# Editing a nanobody against a tetratricopeptide repeat protein

The target is a tetratricopeptide repeat protein from Actinomycetes, possibly a single domain of it, and the binder is a nanobody.

Target sequence: MFNPDVISSLALDWTGDPYGRFRWAEGLFAQKKYREAARELQALIAEVSDDLDVRHGLLDARLLLARAQYHAAHLTRAEETCRQILADHPTEAYAALLLGRSLERQSRRDEAALVMARARALGAEV

Starting nanobody: QVQLQESGGGLVQAGGSLRLSCAASGRTLSFNYMGWYRQAPGKERELVATIYRGGLIGYADSVRGRFTIARDNAKNTVYLQMNSLNPEDTAVYYCNALRYDMMGDEEYDYWGQGTQVTVSS

Folding the sequences together gives this model.
């Protein structure tokens, strides 16, 4: 049976300013303003991450940050963000996929192949 | 082909509760986002509640504290528990889901047909 109290407690409601800032960054990303989206997300993550109870809610913001960095061609930053995501969320297939693609665009084919195999094992379609 | 099917709408007295469900049919897809929108007659469609795959949740101010969104990823199903309903909640409620491709370049946006919720005074 659905238990809304448990899910709300675990998900941490980013009501008000932090949620609005995340939605703003999504809008920037949709307009292909990738550098601006990344800047907003970096600031948001830095301001919220001081609270350990909020850390599990940072996955969505970190994933969008990595996407924005990748599309802005900030490939070393995208790689770093993906590795940070995987350190906290080892089974996040999308982060592994994006890491592998970042390495491919950096012409690091052997490293990318290892990470792409990891992404496939986690269920990502490559 | 992914299709979203809402259920659980209906007529309820003010102060009552309803639970909406939205199930995704089709091959197993991991949606990055699922949520609920509503549209009352003569008004623009508005966001009600969202839930992201990482657990981020957002609510419209008008429903905060009364509505609860939850997601069952194994069933590709999202729920909206609506408590303390008032006549201003009367609307067609739409389920929405968003999936990114594996590169994250393209977004695939899915909408249900809608389910009517009517709150009588």
């Amino acid at each position: 049976m659905f238990n809304p109290d448990v899910i709300s407690s675990l998900a941490l409601d980013w009501t008000g300013d932090p949620y609005g800032r995340f939605r703003w960054a999504e809008g920037l990303f949709a307009q292909k303003k990738y550098r601006e989206a990344a800047r907003e997300l970096q600031a948001l993550i830095a301001e919220v991450s001081d609270d350990l109870d909020v850390r599990h809610g940072l996955l969505d913001a970190r994933l969008l940050l990595a996407r924005a960095q990748y599309h802005a061609a900030h490939l070393t930053r995208a790689e770093e963000t993906c590795r940070q995501i995987l350190a906290d969320h080892p089974t996040e297939a999308y982060a592994a996929l994006l890491l592998g693609r970042s390495l491919e665009r950096q012409s690091r084919r052997d490293e990318a192949a290892l990470v792409m195999a990891r992404a496939r094992a986690l269920g990502a379609e490559v | 082909q992914v299709q979203l099917q809402e259920s659980g709408g209906g007529l309820v007295q003010a102060g009552g509760s309803l639970r909406l469900s939205c199930a995704a049919s089709g091959r197993t897809l991991s949606f990055n986002y699922m949520g609920w929108y509503r549209q009352a007659p003569g008004k623009e469609r508005e966001l009600v509640a969202t839930i992201y795959r990482g657990g981020l949740i957002g609510y419209a101010d008008s429903v905060r504290g009364r509505f609860t969104i939850a997601r069952d990823n194994a069933k590709n199903t999202v729920y909206l528990q609506m408590n303390s309903l008032n006549p201003e909640d009367t609307a067609v409620y739409y389920c929405n889901a968003l999936r990114y491709d594996m590169m994250g370049d393209e977004e695939y946006d899915y909408w249900g047909q809608g389910t009517q919720v009517t709150v009588s005074s």

The site is largely helical. The binder's CDR2 loop meets target Tyr19, Phe22, Glu26 and Asp60, while CDR3 reaches target Arg67, His71, Leu97 and Arg101. All structures and outcomes here are computed estimates, not measurements.

Numbering is sequential along each chain, not an antibody scheme. Edits are always to the binder, and three-letter names denote target residues unless marked as the binder's.

## 1. Positions 52 and 105

Changing tyrosine 52 to valine and aspartate 105 to tyrosine is predicted to be damaging. The old tyrosine lies against Phe22 and Asp60 and hydrogen-bonds to Glu26, while the aspartate bonds to His71. The variant has no reliable pose, but valine's short, nonpolar side chain may explain part of the loss.

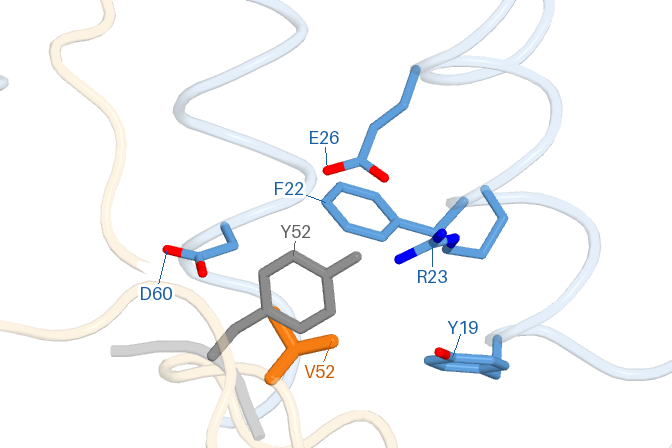
Tyrosine 52 to valine near Phe22, Glu26 and Asp60, with old side chains gray, new ones orange and target residues blue. Throughout, dashed lines are the polar contacts of just the one model drawn; the discussion ignores those that don't recur across predictions.

## 2. Positions 53, 100 and 107

Together, arginine 53 to isoleucine, tyrosine 100 to glutamate and glutamate 107 to lysine are predicted to be tolerated. The binder shifts, losing salt bridges from 53 to Glu92 and from 107 to Arg67. The new glutamate pairs with Arg67, perhaps compensating. The starting sequence remains the working design.

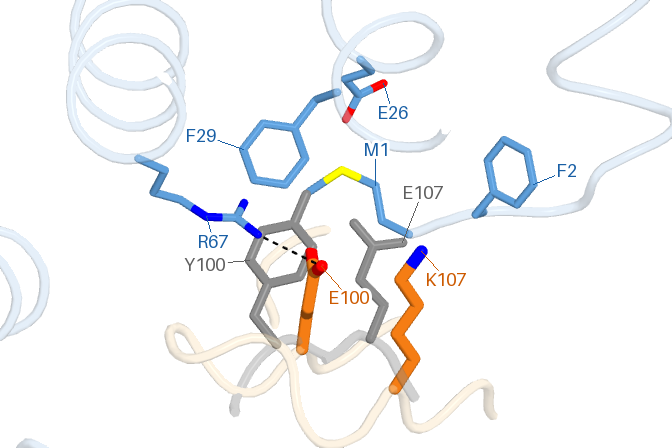
Tyrosine 100 to glutamate and glutamate 107 to lysine, with Glu26 and Arg67.

## 3. Positions 99 and 103

With arginine 99 to tyrosine and methionine 103 to phenylalanine, predicted affinity holds level. Position 99 goes from no steady contact to grazing Tyr94 and Val126. In a shifted pose, phenylalanine extends methionine's contact with Arg101 to Tyr70, Leu97 and Leu98. The extra packing brings no clear gain, and neither edit is kept.

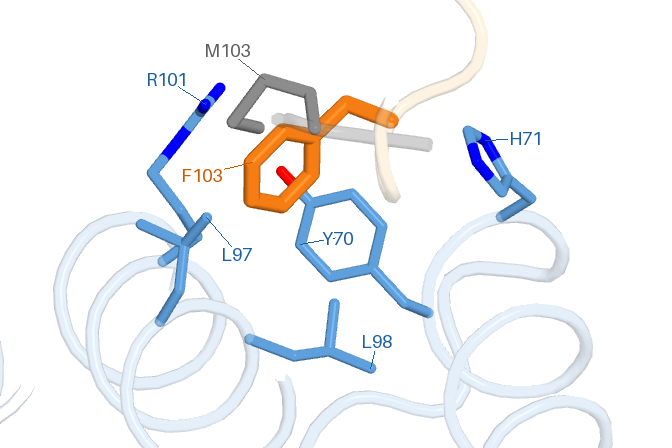
Methionine 103 to phenylalanine beside Tyr70, Leu97, Leu98 and Arg101.

## 4. Positions 55 and 105

Glycine 55 to asparagine with aspartate 105 to alanine comes out even in the prediction. Position 55 loses its backbone hydrogen bond to Asp60, but position 53 gains one. Alanine trades the bond to His71 for packing against Phe29, Tyr34 and His71. These exchanges may cancel, and the working design stands.

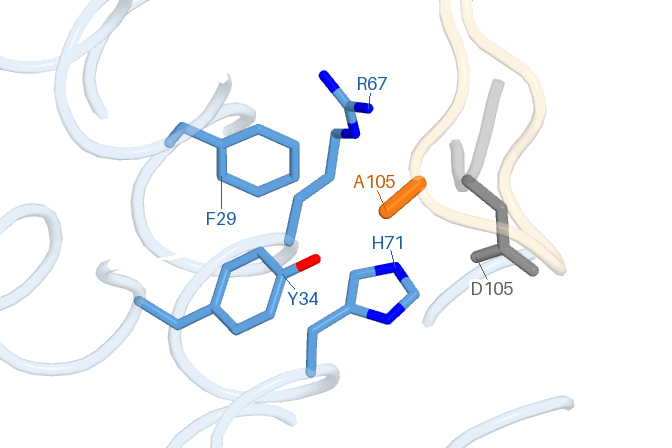
Aspartate 105 to alanine near Phe29, Tyr34 and His71.

## 5. Positions 50 and 102

Threonine 50 to methionine and methionine 102 to isoleucine are predicted to be tolerated as a pair. As the binder moves, position 50 exchanges a hydrogen bond to Tyr19 for packing on Tyr19 and Arg23, and 102 slides from Leu97 to Tyr94. Neither edit is retained.

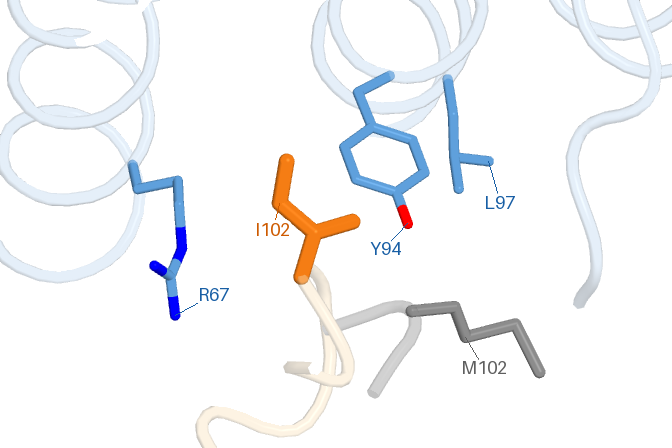
Methionine 102 to isoleucine near Tyr94 and Leu97, with the old binder laid onto the new pose.

## 6. Positions 50 and 55

When threonine 50 goes to isoleucine and glycine 55 to isoleucine, predicted affinity falls sharply. The originals hydrogen-bond to Tyr19 and Asp60, respectively, and the variant cannot be placed confidently. Both positions have already accepted substitutions, so isoleucine's branching may be the difficulty.

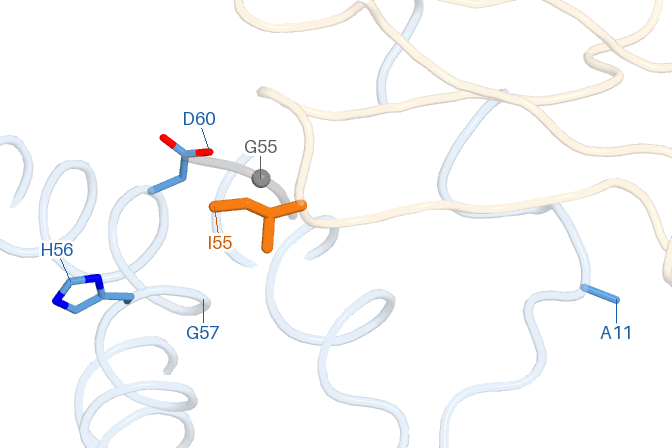
Glycine 55 to isoleucine near Gly57 and Asp60.

## 7. Positions 54, 55 and 57

Glycine 54 to methionine, glycine 55 to tyrosine and isoleucine 57 to histidine come out far behind in the prediction. Both glycines offer backbone hydrogen bonds to Asp60, and the isoleucine rests on Ala11. No dependable pose emerges, possibly because the added bulk distorts this turn.

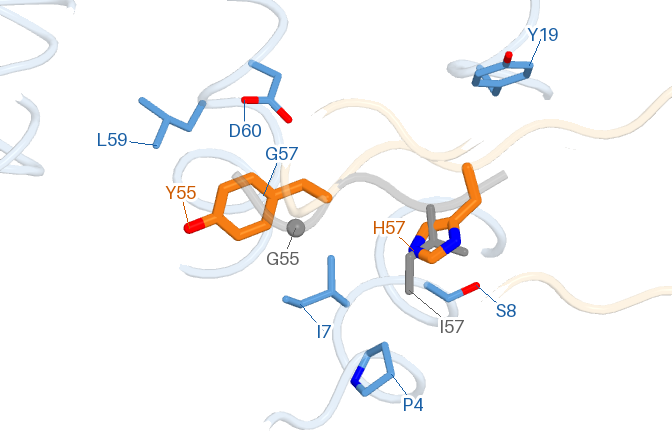
Glycine 55 to tyrosine and isoleucine 57 to histidine, with Ile7, Tyr19 and Asp60.

## 8. Positions 53, 57 and 100

The combination of arginine 53 to isoleucine, isoleucine 57 to alanine and tyrosine 100 to tryptophan is predicted to be advantageous. In a new pose, position 53 gives up Glu92, packs on Tyr94 and bonds to Asp60 through its backbone. Position 57 leaves Ala11. Tryptophan loses tyrosine's hydrogen bond to Arg67 but spreads across Leu63, Arg67 and Tyr94, while CDR1 gains contacts with Tyr94, Gly123 and Ala124.

Broader nonpolar packing plausibly helps, though no single edit can be credited. All three enter the working design.

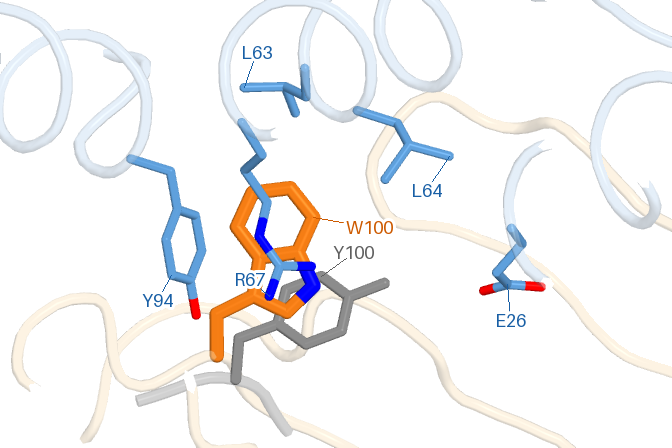
Tyrosine 100 to tryptophan among Leu63, Arg67 and Tyr94.

## 9. Positions 54 and 56

Predicted affinity falls steeply with glycine 54 to glutamine and leucine 56 to glycine. Both original backbones bond to Asp60, and the leucine also covers Tyr19 and Phe22. The new pose is uncertain, but glycine has no side chain to replace that packing.

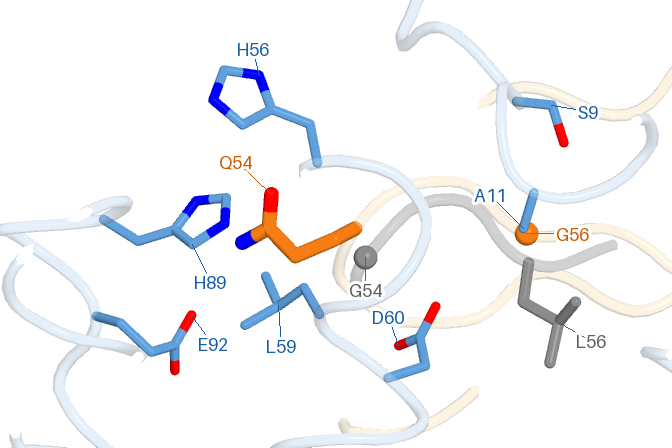
Leucine 56 to glycine and glycine 54 to glutamine near Leu59 and Asp60, with the variant laid onto the earlier pose.

## 10. Positions 52 and 100

With tyrosine 52 to arginine and tryptophan 100 to glutamate, predicted affinity rises. Arginine keeps the packing on Phe22 and Asp60, bonds to Tyr19 and replaces the hydrogen bond to Glu26 with a salt bridge, despite the nearby positive Arg23. Glutamate exchanges tryptophan's broad packing for a salt bridge to Arg67.

The pose shifts, bringing binder Tyr33 onto Phe2 and Glu26 and breaking binder Thr50's bond to Tyr19. Complementary charges probably outweigh the losses, and both edits are carried forward.

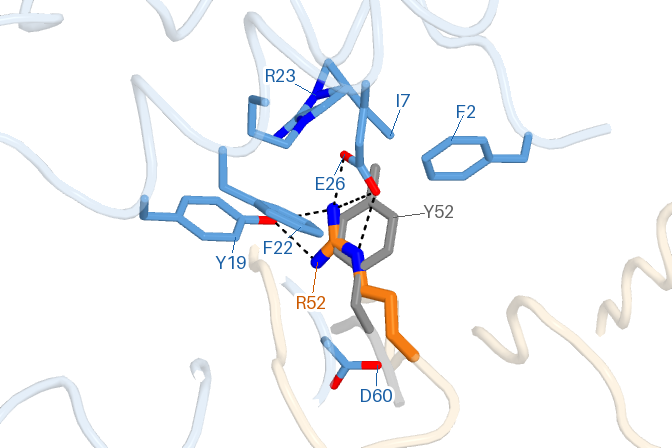
Tyrosine 52 to arginine among Tyr19, Phe22, Arg23, Glu26 and Asp60.

## 11. Positions 29, 52 and 58

Leucine 29 to isoleucine, arginine 52 to histidine and glycine 58 to leucine are predicted to be severely damaging. Beforehand, 29 rests on Glu125 and 58 brushes Tyr19. No trustworthy pose results, though histidine, shorter and mostly neutral, is unlikely to preserve arginine's bridge to Glu26.

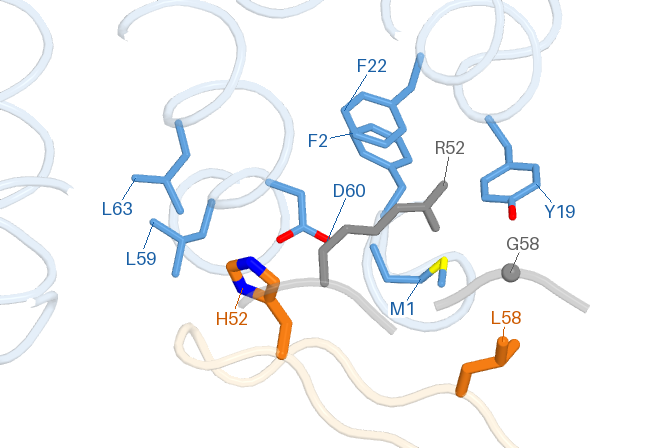
Arginine 52 to histidine and glycine 58 to leucine near Tyr19, Phe22 and Asp60.

## 12. Positions 55, 56 and 102

The prediction puts glycine 55 to asparagine, leucine 56 to tryptophan and methionine 102 to proline far behind. Position 55 loses its bond to Asp60, as does 56, although tryptophan still covers Tyr19 and Phe22. Proline keeps Tyr94 and Leu98 and gains a backbone bond to His71, but abandons Tyr70, Leu97 and Arg101. Since the asparagine is tolerated in step 4, the other edits or their combination seem likelier causes.

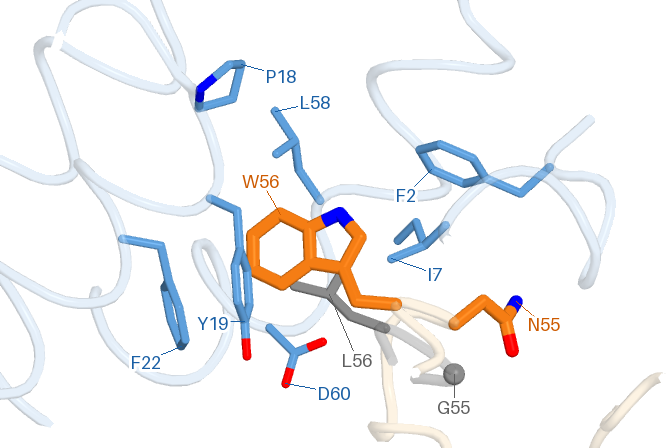
Leucine 56 to tryptophan and glycine 55 to asparagine near Tyr19, Phe22 and Asp60.

## 13. Positions 27 and 58

Arginine 27 to glycine plus glycine 58 to arginine makes predicted affinity fall heavily. The originals only skim Glu125 and Tyr19, respectively, and the variant has no settled pose, so the contacts do not explain this result.

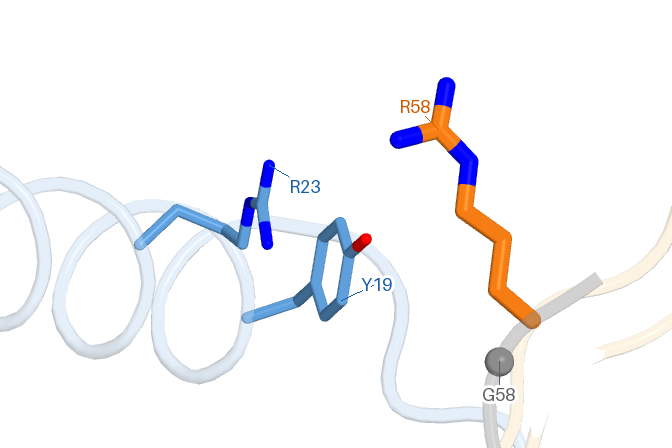
Glycine 58 to arginine near Tyr19 and Arg23.

## 14. Positions 29, 33 and 56

Leucine 29 to proline, tyrosine 33 to glutamine and leucine 56 to valine are predicted to be very damaging. The old residues meet Glu125, Glu26 and Phe22, respectively, among others. With no credible new pose, one can only suspect that proline constrains CDR1 or that valine is too short.

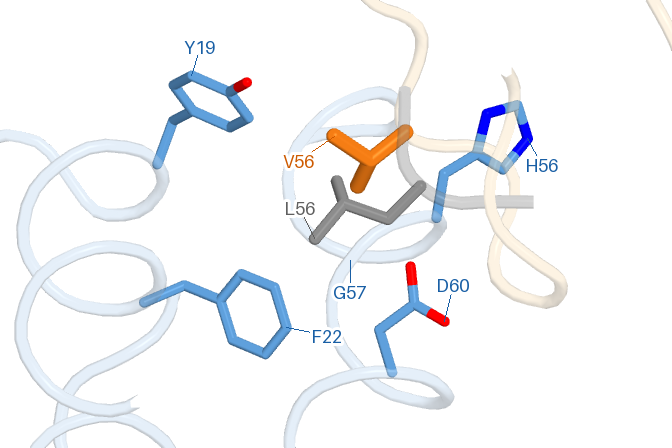
Leucine 56 to valine beside Tyr19, Phe22 and Asp60.

## 15. Positions 27, 28 and 52

Changing arginine 27 to methionine, threonine 28 to leucine and arginine 52 to aspartate comes out far behind in the prediction. Positions 27 and 28 start near Glu125 and Gly123. The variant's placement is unreliable, but aspartate would put a negative charge near Glu26 and Asp60, probably repelling them.

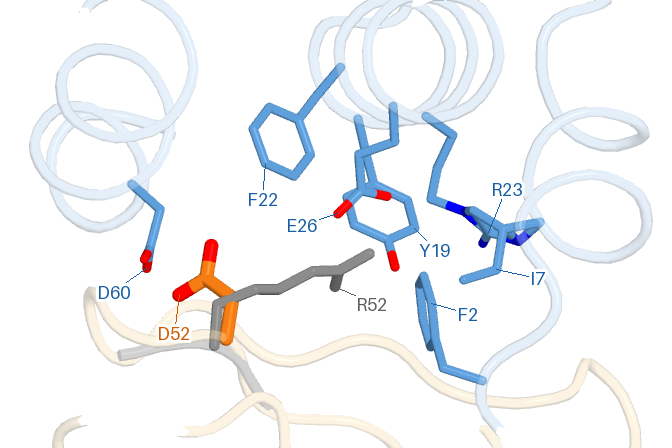
Arginine 52 to aspartate near Glu26 and Asp60, with the variant laid onto the earlier pose.

## 16. Positions 33, 55 and 102

After tyrosine 33 to valine, glycine 55 to tyrosine and methionine 102 to tryptophan, predicted affinity falls a long way. Position 55 keeps its bond to Asp60, but 33 loses Phe2 and Glu26, and 102 loses Leu97 and Leu98. The pose shifts and binder Ile53 leaves Leu63, suggesting that the larger rings fit poorly.

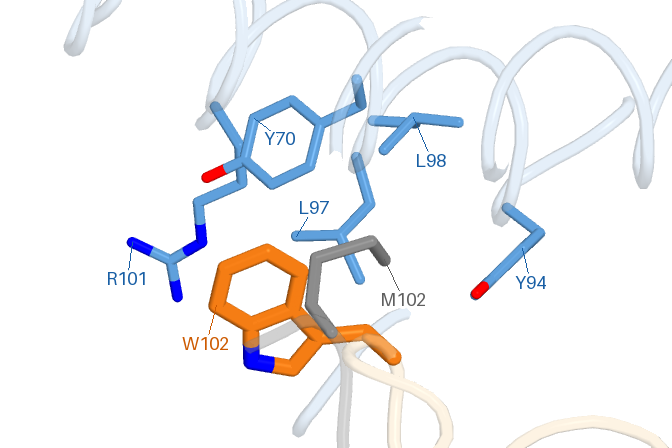
Methionine 102 to tryptophan with Tyr70, Tyr94, Leu97, Leu98 and Arg101.

## 17. Positions 28, 33 and 102

Threonine 28 to asparagine, tyrosine 33 to asparagine and methionine 102 to isoleucine come out ahead in the prediction. Position 28 trades packing on Gly123 for a backbone bond to Glu125, while 33 lets go of Phe2 and Glu26. Isoleucine retains Tyr70, Tyr94, Leu97 and Leu98 and adds a backbone bond to Arg101. In the shifted pose, binder Phe31 settles on Ala93, Tyr94 and Leu97.

The isoleucine brings no clear gain in step 5, so any benefit likely depends on its surroundings. All three edits join the working design.

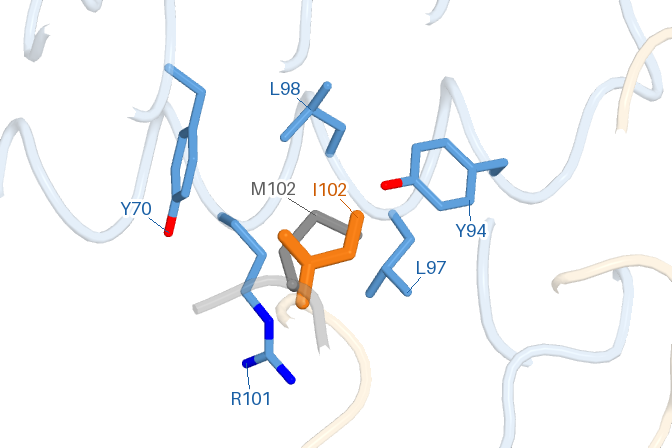
Methionine 102 to isoleucine among Tyr70, Tyr94, Leu97, Leu98 and Arg101.

## 18. Positions 50, 54 and 58

Threonine 50 to alanine, glycine 54 to serine and glycine 58 to serine are predicted to be strongly damaging. Positions 50 and 58 hardly reach Tyr19, whereas 54 bonds to Asp60. No convincing pose is found. The turn may need a backbone shape that favors glycine.

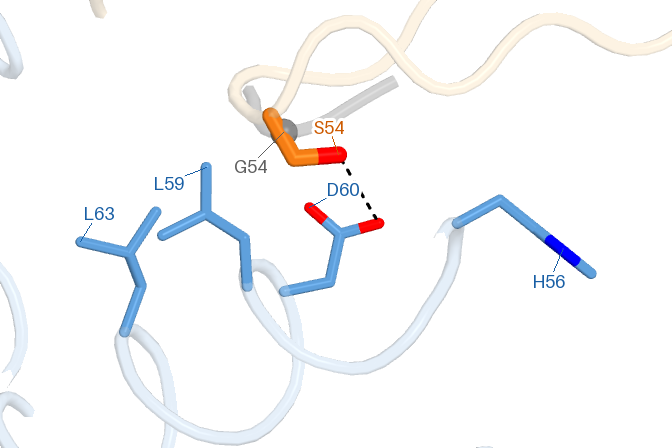
Glycine 54 to serine near Leu59, Asp60 and Leu63.

## What the target wants

The best design combines the edits of steps 8, 10 and 17. It has a confidently modelled interface and comes out far ahead of the start in the prediction.

Final nanobody: QVQLQESGGGLVQAGGSLRLSCAASGRNLSFNNMGWYRQAPGKERELVATIRIGGLAGYADSVRGRFTIARDNAKNTVYLQMNSLNPEDTAVYYCNALREDIMGDEEYDYWGQGTQVTVSS

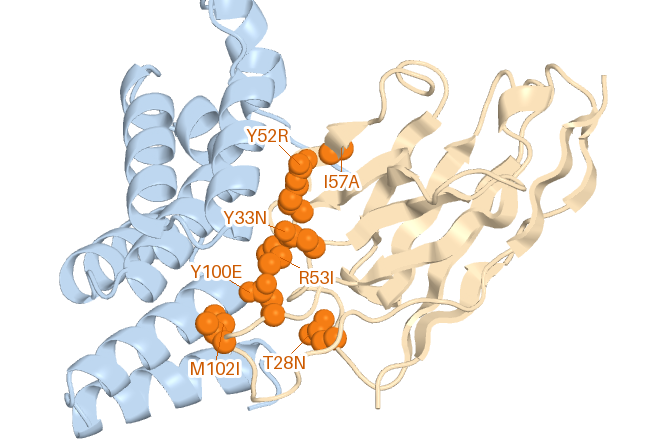
The final complex, with the target pale blue, the binder pale orange and side chains that differ from the start as orange spheres.

The predictions favor a CDR2 backbone that hydrogen-bonds to Asp60 from positions 53 to 56, with glycines at 54 and 55 and leucine at 56 against Tyr19 and Phe22. They favor opposite charges across the interface: arginine at 52 for Glu26, and glutamate at 100 for Arg67. The nonpolar surface around Tyr94 suits binder Phe31, Ile53 and Ile102, while binder Asn28 and Asp101 add hydrogen bonds to Glu125 and His71.

The predictions disfavor replacing the binder's Gly54, Leu56 or Gly58, or using short or acidic residues at 52, bulky ones at 55, or proline or tryptophan at 102. Each of these appears only alongside other edits, so the individual warnings remain inferences.